# Reading a Nanobody Interface, Mutation by Mutation

The target was a DUF1652 domain-containing protein from Pseudomonadaceae, and the binder was a nanobody. Structures and outcomes alike were computed: a model predicted whether each change helped or hurt binding, and no experiment checked it.

Target sequence: MKSLRLPEAFNAIRAYFSPLHFYAAMDSPSTITVTIRDEAGVSCTLDGIPCATSLSHAELFQLIRTVEVHLEAANPGLMDQLARPRMQFDGKKLS

Starting nanobody sequence: DVQLQASGGGSVQAGGSLRLSCVASQNIFDDPLMGWYRQVPGSQRERVALIIFDLTMYAGSVEGRFTISRDNAKNSIYLQMNNLKPEDSAVYYCRAASNGDYWGQGTQVTVSS

The predicted pose of the binder on its target:
């Protein structure tokens, strides 16, 4: 599996969470702080999210799920601005 | 810029199938995310099926019934929708997110009971 550097991984996550704004930065050698913000400025900050400096595709999917779970718990109102249902990884490679 | 043209919508009975197509005016396969979203009037647009890099994600409500695919030679992505239900009725939009964020014009899917 191809490994992703953090800028590549963050680009995919930013697209996934649009129209919410996604921001992230390392807060330790192995964790990130994530901020999710709407157009009105309502925001949620999640710290200590496990994240290596390079990620497999499976690790990227797990990171997305982790952010979603924490955001839903911390501020469900922000998640309401993004239509849900929960996304799932099915493991199939594209042909 | 990239132009996306969605097609393949229509009216079907519950349990039926449809195949949506989205053709890009340029190569979209360098994009980190592409896929299909849907919207019912009065609701926010929701995520249906996504390709992120070379792997797929599906909304729980469509898993096992819908399949997203890609054909690089035709600059196209597709959504095969099987065992359709009335709650699948919506306008379906394709998207390619890259340096820019591009959306198709939408194609209506109507599923009657």
């Amino acid at each position: 599996m191809k490994s992703l550097r953090l800028p590549e991984a963050f680009n995919a996550i930013r697209a996934y969470f649009s129209p919410l704004h996604f921001y992230a930065a390392m807060d330790s050698p192995s964790t990130i702080t994530v901020t999710i913000r709407d157009e009105a400025g309502v925001s949620c900050t999640l710290d200590g999210i496990p994240c290596a400096t390079s990620l497999s595709h499976a690790e990227l999917f797990q990171l997305i799920r982790t952010v979603e779970v924490h955001l839903e718990a911390a501020n469900p109102g922000l998640m309401d601005q993004l239509a849900r249902p929960r996304m799932q990884f099915d493991g199939k490679k594209l042909s | 810029d990239v132009q996306l043209q969605a097609s393949g919508g229509g009216s079907v009975q519950a349990g039926g199938s449809l195949r949506l197509s989205c053709v890009a005016s340029q190569n979209i396969f360098d994009d980190p995310l592409m896929g299909w979203y849907r919207q019912v009037p009065g609701s926010q647009r929701e995520r249906v099926a996504l390709i992120i890099f070379d792997l797929t994600m599906y909304a729980g409500s469509v898993e096992g019934r819908f399949t997203i695919s890609r054909d690089n030679a035709k600059n196209s992505i597709y959504l095969q929708m099987n065992n359709l239900k009335p709650e699948d009725s919506a306008v379906y939009y394709c998207r390619a997110a890259s340096n820019g964020d591009y959306w198709g014009q939408g194609t209506q899917v109507t599923v009657s009971s």

Residues were numbered sequentially along each chain shown, not by an antibody scheme.

The site combined two surfaces. Target helices offered a greasy patch around Ala12, Tyr16, Leu60, Phe61 and Ile64, with His57 and Asn11 as polar neighbors. Target loops added Pro85 to Leu94, including Asp90 and the basic Lys92 and Lys93. In the starting model, CDR2 of the binder covered much of this ground, while framework Arg47 bonded to target Tyr16.

Each mutant was compared with the reference, the best design so far. A mutant that ranked higher became the new reference with all its mutations; any other was set aside whole.

## 1. F53V + D54H + M57N + A97W

Three mutations fell in CDR2. Phe53 packed against target Leu4, Ala12, His57 and Leu60; Asp54 hydrogen-bonded to His57; Met57 lay on Tyr16, Phe61 and Met87. In CDR3, Ala97 only grazed Ala15.

The mutant ranked far lower. The model gave no trustworthy pose, so its new contacts could not be read. Placing polar Asn where Met had met greasy residues may have contributed.

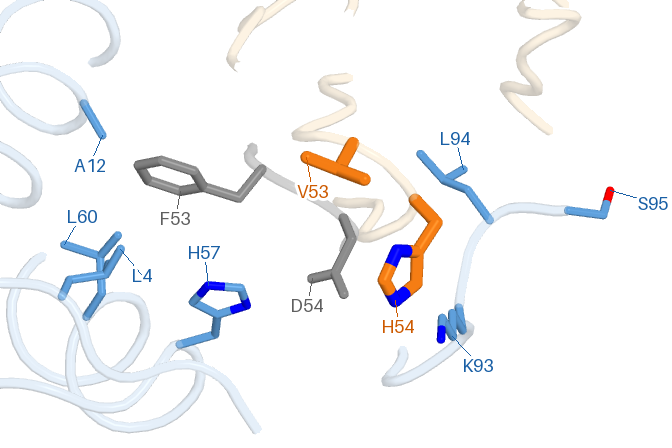
F53V and D54H laid onto the earlier design's pose (old side chains gray, new orange, target blue), near target Leu4, Ala12, His57, Leu60 and Lys93. The close-ups each come from a single predicted structure, whose polar contacts are dashed; the text follows the consensus of the predictions, so the two can differ.

## 2. L50N + I52V

Both residues sat in CDR2. Leu50 packed on target Tyr16 and Met87, and Ile52 lightly touched Ala12, Tyr16, Leu60 and Ile64.

A large predicted loss followed, again without a reliable pose. Polar Asn probably suited the greasy Tyr16 and Met87 surface poorly, though I52V was not tested separately.

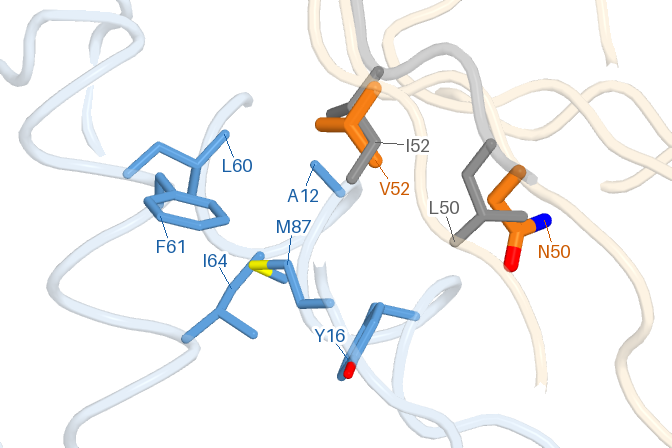
L50N and I52V, with target Tyr16, Leu60, Phe61, Ile64 and Met87.

## 3. L33G + L50I + T56L + A59N

Leu33 in CDR1 packed on target Ala15 and Tyr16. In CDR2, Leu50 covered Tyr16 and Met87, Thr56 hydrogen-bonded to Asp90 and packed on Leu94, and Ala59 met Pro85.

By the score, this mutant was inferior. Ile50 and Asn59 kept their predecessors' contacts, but Gly33 barely reached Ala15. Leu56 retained only a backbone-to-backbone bond with Asp90. A likely factor was Gly33's missing side chain, which left little to cover Tyr16.

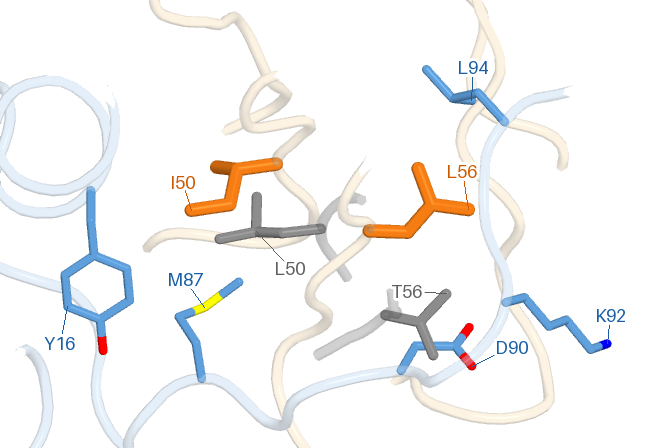
L50I and T56L, with target Tyr16, Met87, Asp90 and Leu94.

## 4. F29S + P32Y + F53I + M57A

In CDR1, Phe29 had no steady target contact and Pro32 packed on Ala12. In CDR2, Phe53 filled the space by Leu4, Ala12, His57 and Leu60, while Met57 touched Tyr16, Phe61 and Met87.

The modelled interface improved, and all four mutations entered the reference. Tyr32 now packed on Glu8, Asn11 and Ala12 and hydrogen-bonded to Asn11. Ile53 kept Leu4, Ala12 and His57, and Ala57 rested on Met87 and Phe89. Asp54 lost its bond to His57. Tyr32's larger, partly polar side chain offers a plausible reason, but the mutations were never separated.

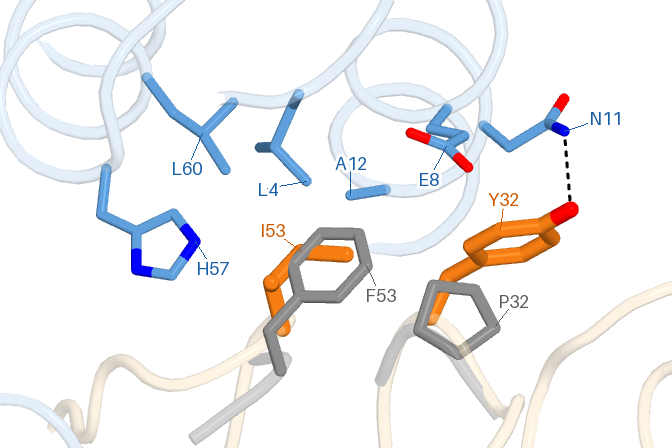
P32Y and F53I, with target Leu4, Glu8, Asn11, Ala12, His57 and Leu60.

## 5. L33I + I52F + I53Y + S98G

Leu33 packed on target Ala15 and Tyr16, Ile52 on Tyr16 and Phe89, and Ile53 on Leu4, Ala12 and His57. Ser98 in CDR3 had no steady contact.

This mutant ranked far lower. Phe52 reached Leu4, Ala12, Leu60 and Phe61, but Tyr53 lost Ala12, and Tyr32 lost its bond to Asn11. Two bulky rings side by side may have crowded the patch.

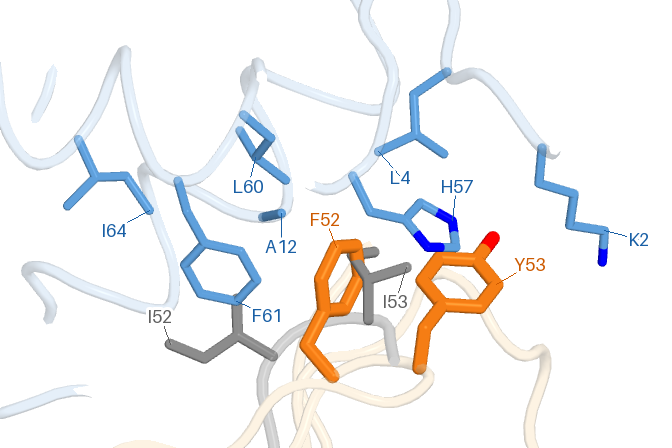
I52F and I53Y, with target Leu4, Ala12, His57, Leu60, Phe61 and Ile64.

## 6. L50M + R95V

Leu50 covered target Tyr16 and Met87. Arg95 in CDR3 hydrogen-bonded to the backbone of Ala15.

The predicted loss was large. Met50 touched the same two residues, whereas Val95 touched nothing steadily. A new salt bridge between binder Asp101 and target Arg14 did not rescue the score. Valine's side chain cannot hydrogen-bond, which probably mattered here.

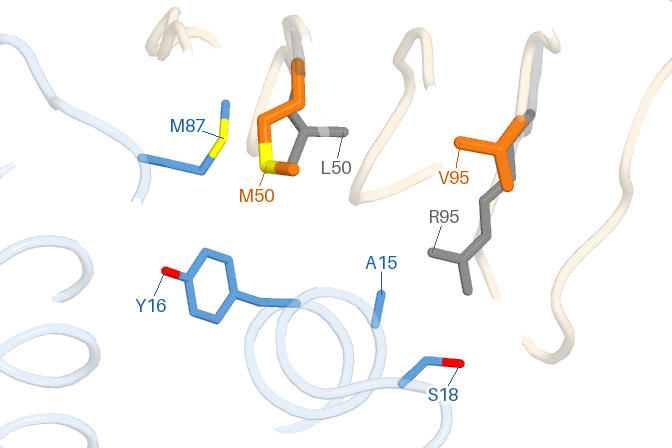
L50M and R95V, with target Ala15, Tyr16, Ser18 and Met87.

## 7. L33I + L55S

Leu33 packed on target Ala15 and Tyr16; Leu55 in CDR2 packed on His57 and Phe61.

The modelled interface deteriorated badly. Ile33 kept only Ala15, and Ser55 only Phe61. Elsewhere, Tyr32 lost its bond to Asn11 and Arg47 its bond to the backbone of Pro85. These lost polar contacts may explain part of the drop, but neither mutation can be blamed alone.

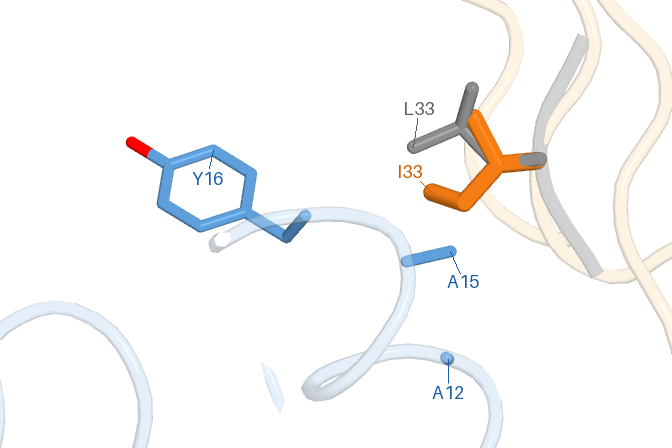
L33I, with target Ala12, Ala15 and Tyr16.

## 8. D54V + A97L

Asp54 packed on target His57 and shared a backbone-to-backbone bond with Leu94. Ala97 barely met Ala15.

The mutant ranked lower than the reference. Val54 still packed on His57 but lost the bond to Leu94. Leu97 gained packing on Ala15, while neighboring Arg95 lost its bond to that residue's backbone. Valine also lacked the negative charge that could suit nearby Lys93, a possible factor.

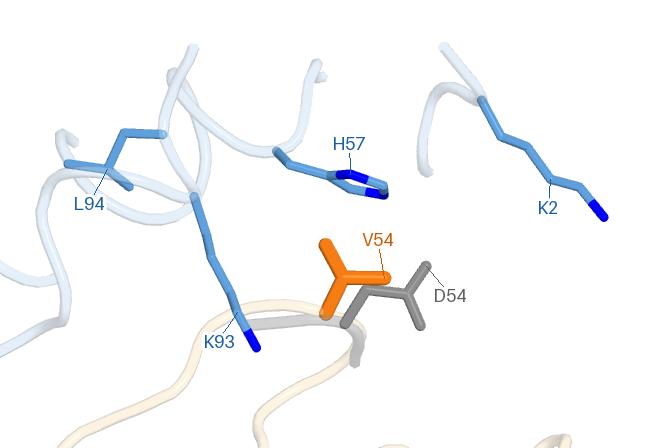
D54V, with target Lys2, His57, Lys93 and Leu94.

## 9. T56Y + A57Q

Thr56 paired with target Asp90 through the backbone and packed on Leu94. Ala57 sat on Met87 and Phe89.

A predicted loss resulted. Tyr56 shifted to Lys93, giving up both earlier partners, and Gln57 touched Gln88 and Phe89. Tyr32 also lost its bond to Asn11. Tyrosine's much greater size may have been hard to fit where Thr had been.

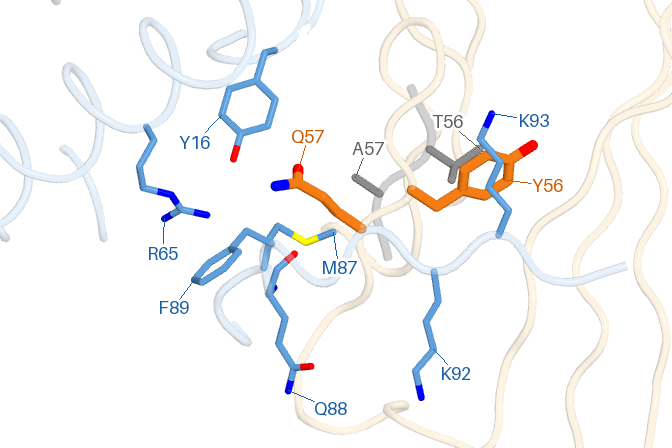
T56Y and A57Q, with target Met87, Gln88, Phe89, Lys92 and Lys93.

## 10. L33I + I52F + L55G + G100D

Leu33 packed on target Ala15 and Tyr16, Ile52 on Tyr16 and Phe89, and Leu55 on His57 and Phe61. Gly100 in CDR3 had no steady contact.

The score placed this mutant below the reference. Ile33 moved to Ala12, Phe52 to Leu60 and Phe61, and Gly55 made only faint contacts. Asp100 touched nothing. Tyr32 lost its hold on Asn11 and Ala12, perhaps because the larger Phe52 disturbed the packing nearby.

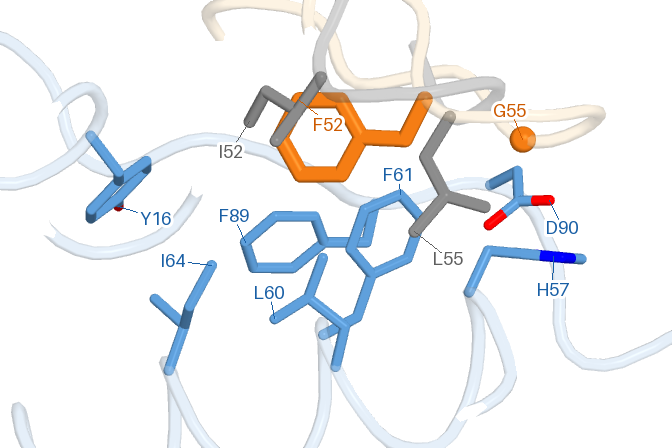
I52F and L55G, with target Tyr16, His57, Leu60, Phe61, Ile64 and Phe89.

## 11. I53G + T56D

Ile53 packed on target Leu4, Ala12 and His57. Thr56 paired with Asp90 through the backbone and packed on Leu94.

This mutant, too, was inferior by the score. Gly53 barely met His57. Asp56 kept the backbone bond, but its negative charge lay close to that of Asp90, a likely source of repulsion. New polar contacts from binder Asp30 to Lys2 and Asp31 to His57 did not make up the difference.

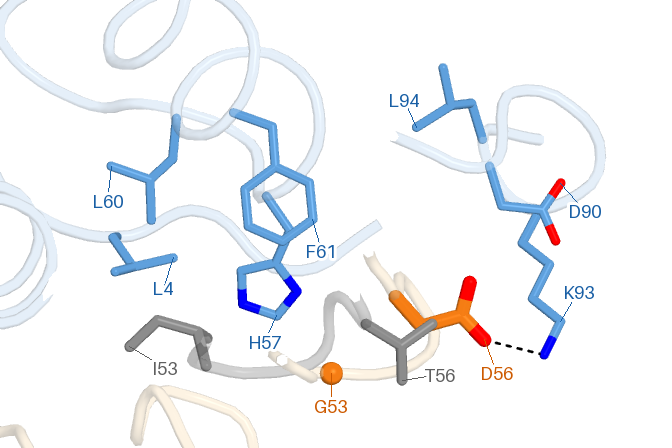
I53G and T56D, with target Leu4, His57, Leu60, Asp90, Lys93 and Leu94.

## 12. Y32S + D54K + R95V + D101N

Tyr32 packed on target Glu8, Asn11 and Ala12 and bonded to Asn11. Asp54 met His57 and Leu94, Arg95 bonded to the backbone of Ala15, and Asp101 grazed Ser18.

The mutant ranked far lower, with no pose clear enough to interpret. Lys54 would have put positive charge near Lys92 and Lys93, a plausible handicap among several.

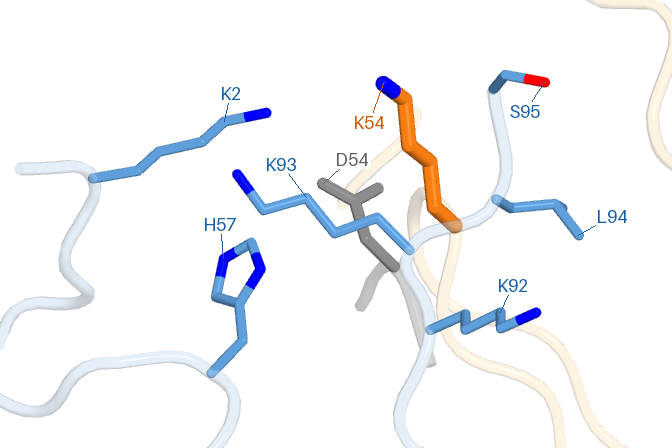
D54K laid onto the earlier design's pose, with target His57, Lys92, Lys93 and Leu94.

## 13. L55G + N99G

Leu55 packed on target His57 and Phe61. Asn99 in CDR3 had no steady contact.

This mutant ranked higher, and both mutations joined the reference. Gly55 only skimmed His57, Phe61, Phe89 and Lys92, and Gly99 still touched nothing. The contacts do not explain the gain.

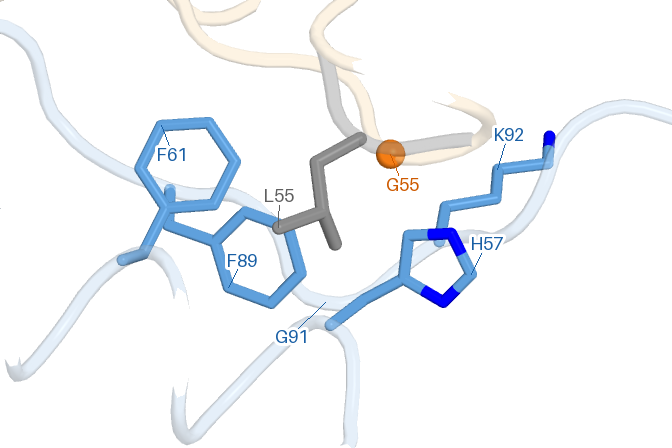
L55G, with target His57, Phe61, Phe89, Gly91 and Lys92.

## 14. D31F + G100D

Neither Asp31 in CDR1 nor Gly100 in CDR3 had a steady target contact.

The result was a predicted gain, so Phe31 and Asp100 were carried forward. Neither new residue touched the target, and Arg47 lost one bond to the backbone of Tyr16. Again, the contacts leave the improvement unexplained.

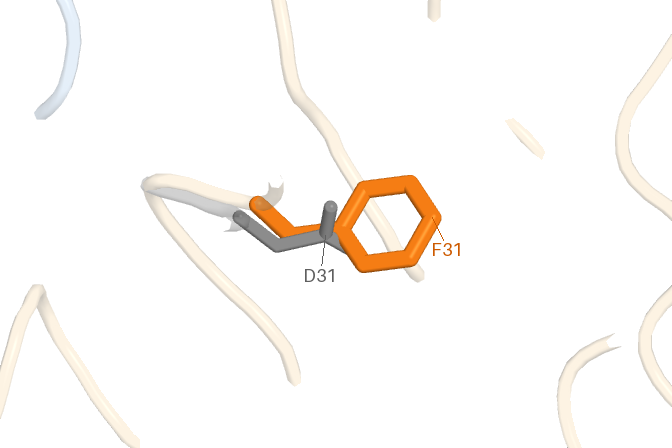
D31F, with no target residue close enough to be drawn.

## 15. I52F + I53F

Ile52 now packed on target Phe61 and Ile64, and Ile53 on Leu4, Ala12 and His57.

By the score, the mutant was far inferior. Yet Phe52 added Ala12, Tyr16 and Leu60, and Phe53 added Leu60. More contact did not mean a better rank; two large rings together may have overfilled the patch.

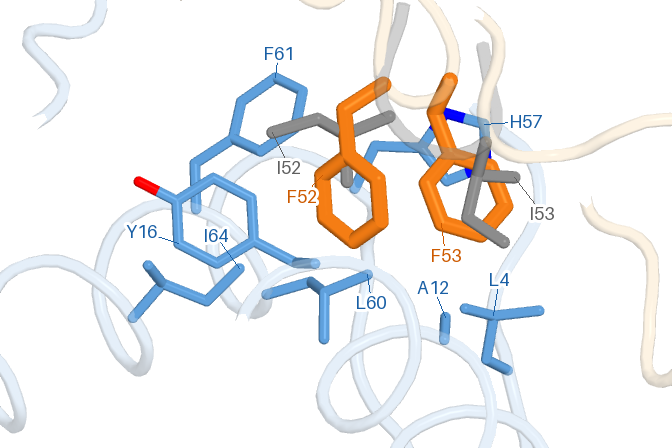
I52F and I53F, with target Leu4, Ala12, Tyr16, His57, Leu60, Phe61 and Ile64.

## 16. A59P + A97L

Ala59 in CDR2 packed on target Pro85, and Ala97 grazed Ala15.

The modelled interface deteriorated sharply. Pro59 added Met87 and Leu97 packed on Ala15, but Arg95 lost its bond to the backbone of Ala15. Proline's rigid ring may also have strained CDR2.

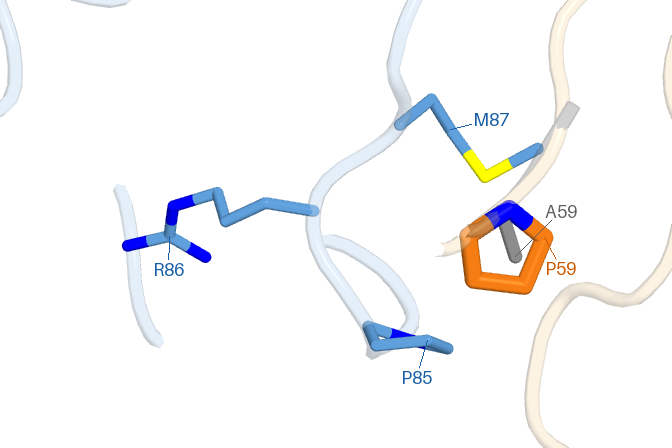
A59P, with target Pro85, Arg86 and Met87.

## The final design

The mutant from trial 14 remained the best, ranking far higher than the start. It carried F29S, D31F, P32Y, F53I, L55G, M57A, N99G and G100D.

Final nanobody sequence: DVQLQASGGGSVQAGGSLRLSCVASQNISDFYLMGWYRQVPGSQRERVALIIIDGTAYAGSVEGRFTISRDNAKNSIYLQMNNLKPEDSAVYYCRAASGDDYWGQGTQVTVSS

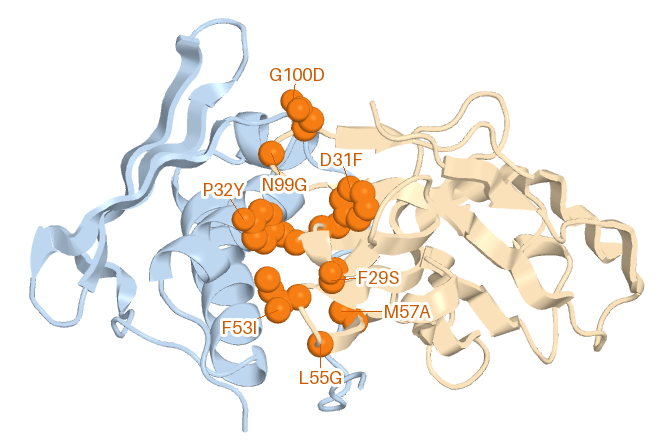
The whole final complex, with the target pale blue, the binder pale orange and the side chains that differ from the start as orange spheres.

## What this target wants from a binder

The predictions favor medium-sized greasy side chains facing the helical patch: Leu at binder positions 33 and 50, and Ile at 52 and 53. Phe52 lost in every combination tried, and pairing it with an aromatic at 53 did especially badly. Phe53 alone was workable in the starting design.

They also favor Tyr32 beside target Asn11, Arg95 reaching the backbone of Ala15, and Asp54 near His57 and Lys93. Replacements for Arg95 and Asp54 always came with other changes, so their separate costs remain uncertain. Arg47, never mutated, bonded to Tyr16 and, in the final model, formed a salt bridge with Glu68.

Along the target's loop, Thr56 suited Asp90 and Leu94, while small Ala57 and Ala59 fitted beside Met87 and Pro85. The advice is to avoid negative charge facing Asp90, bulk at 56 and proline at 59. Gly55 appeared in both a losing and a winning mutant, so its value may depend on its companions. The gains that came with changes at 31, 99 and 100 are a reminder that contacts alone do not account for every prediction.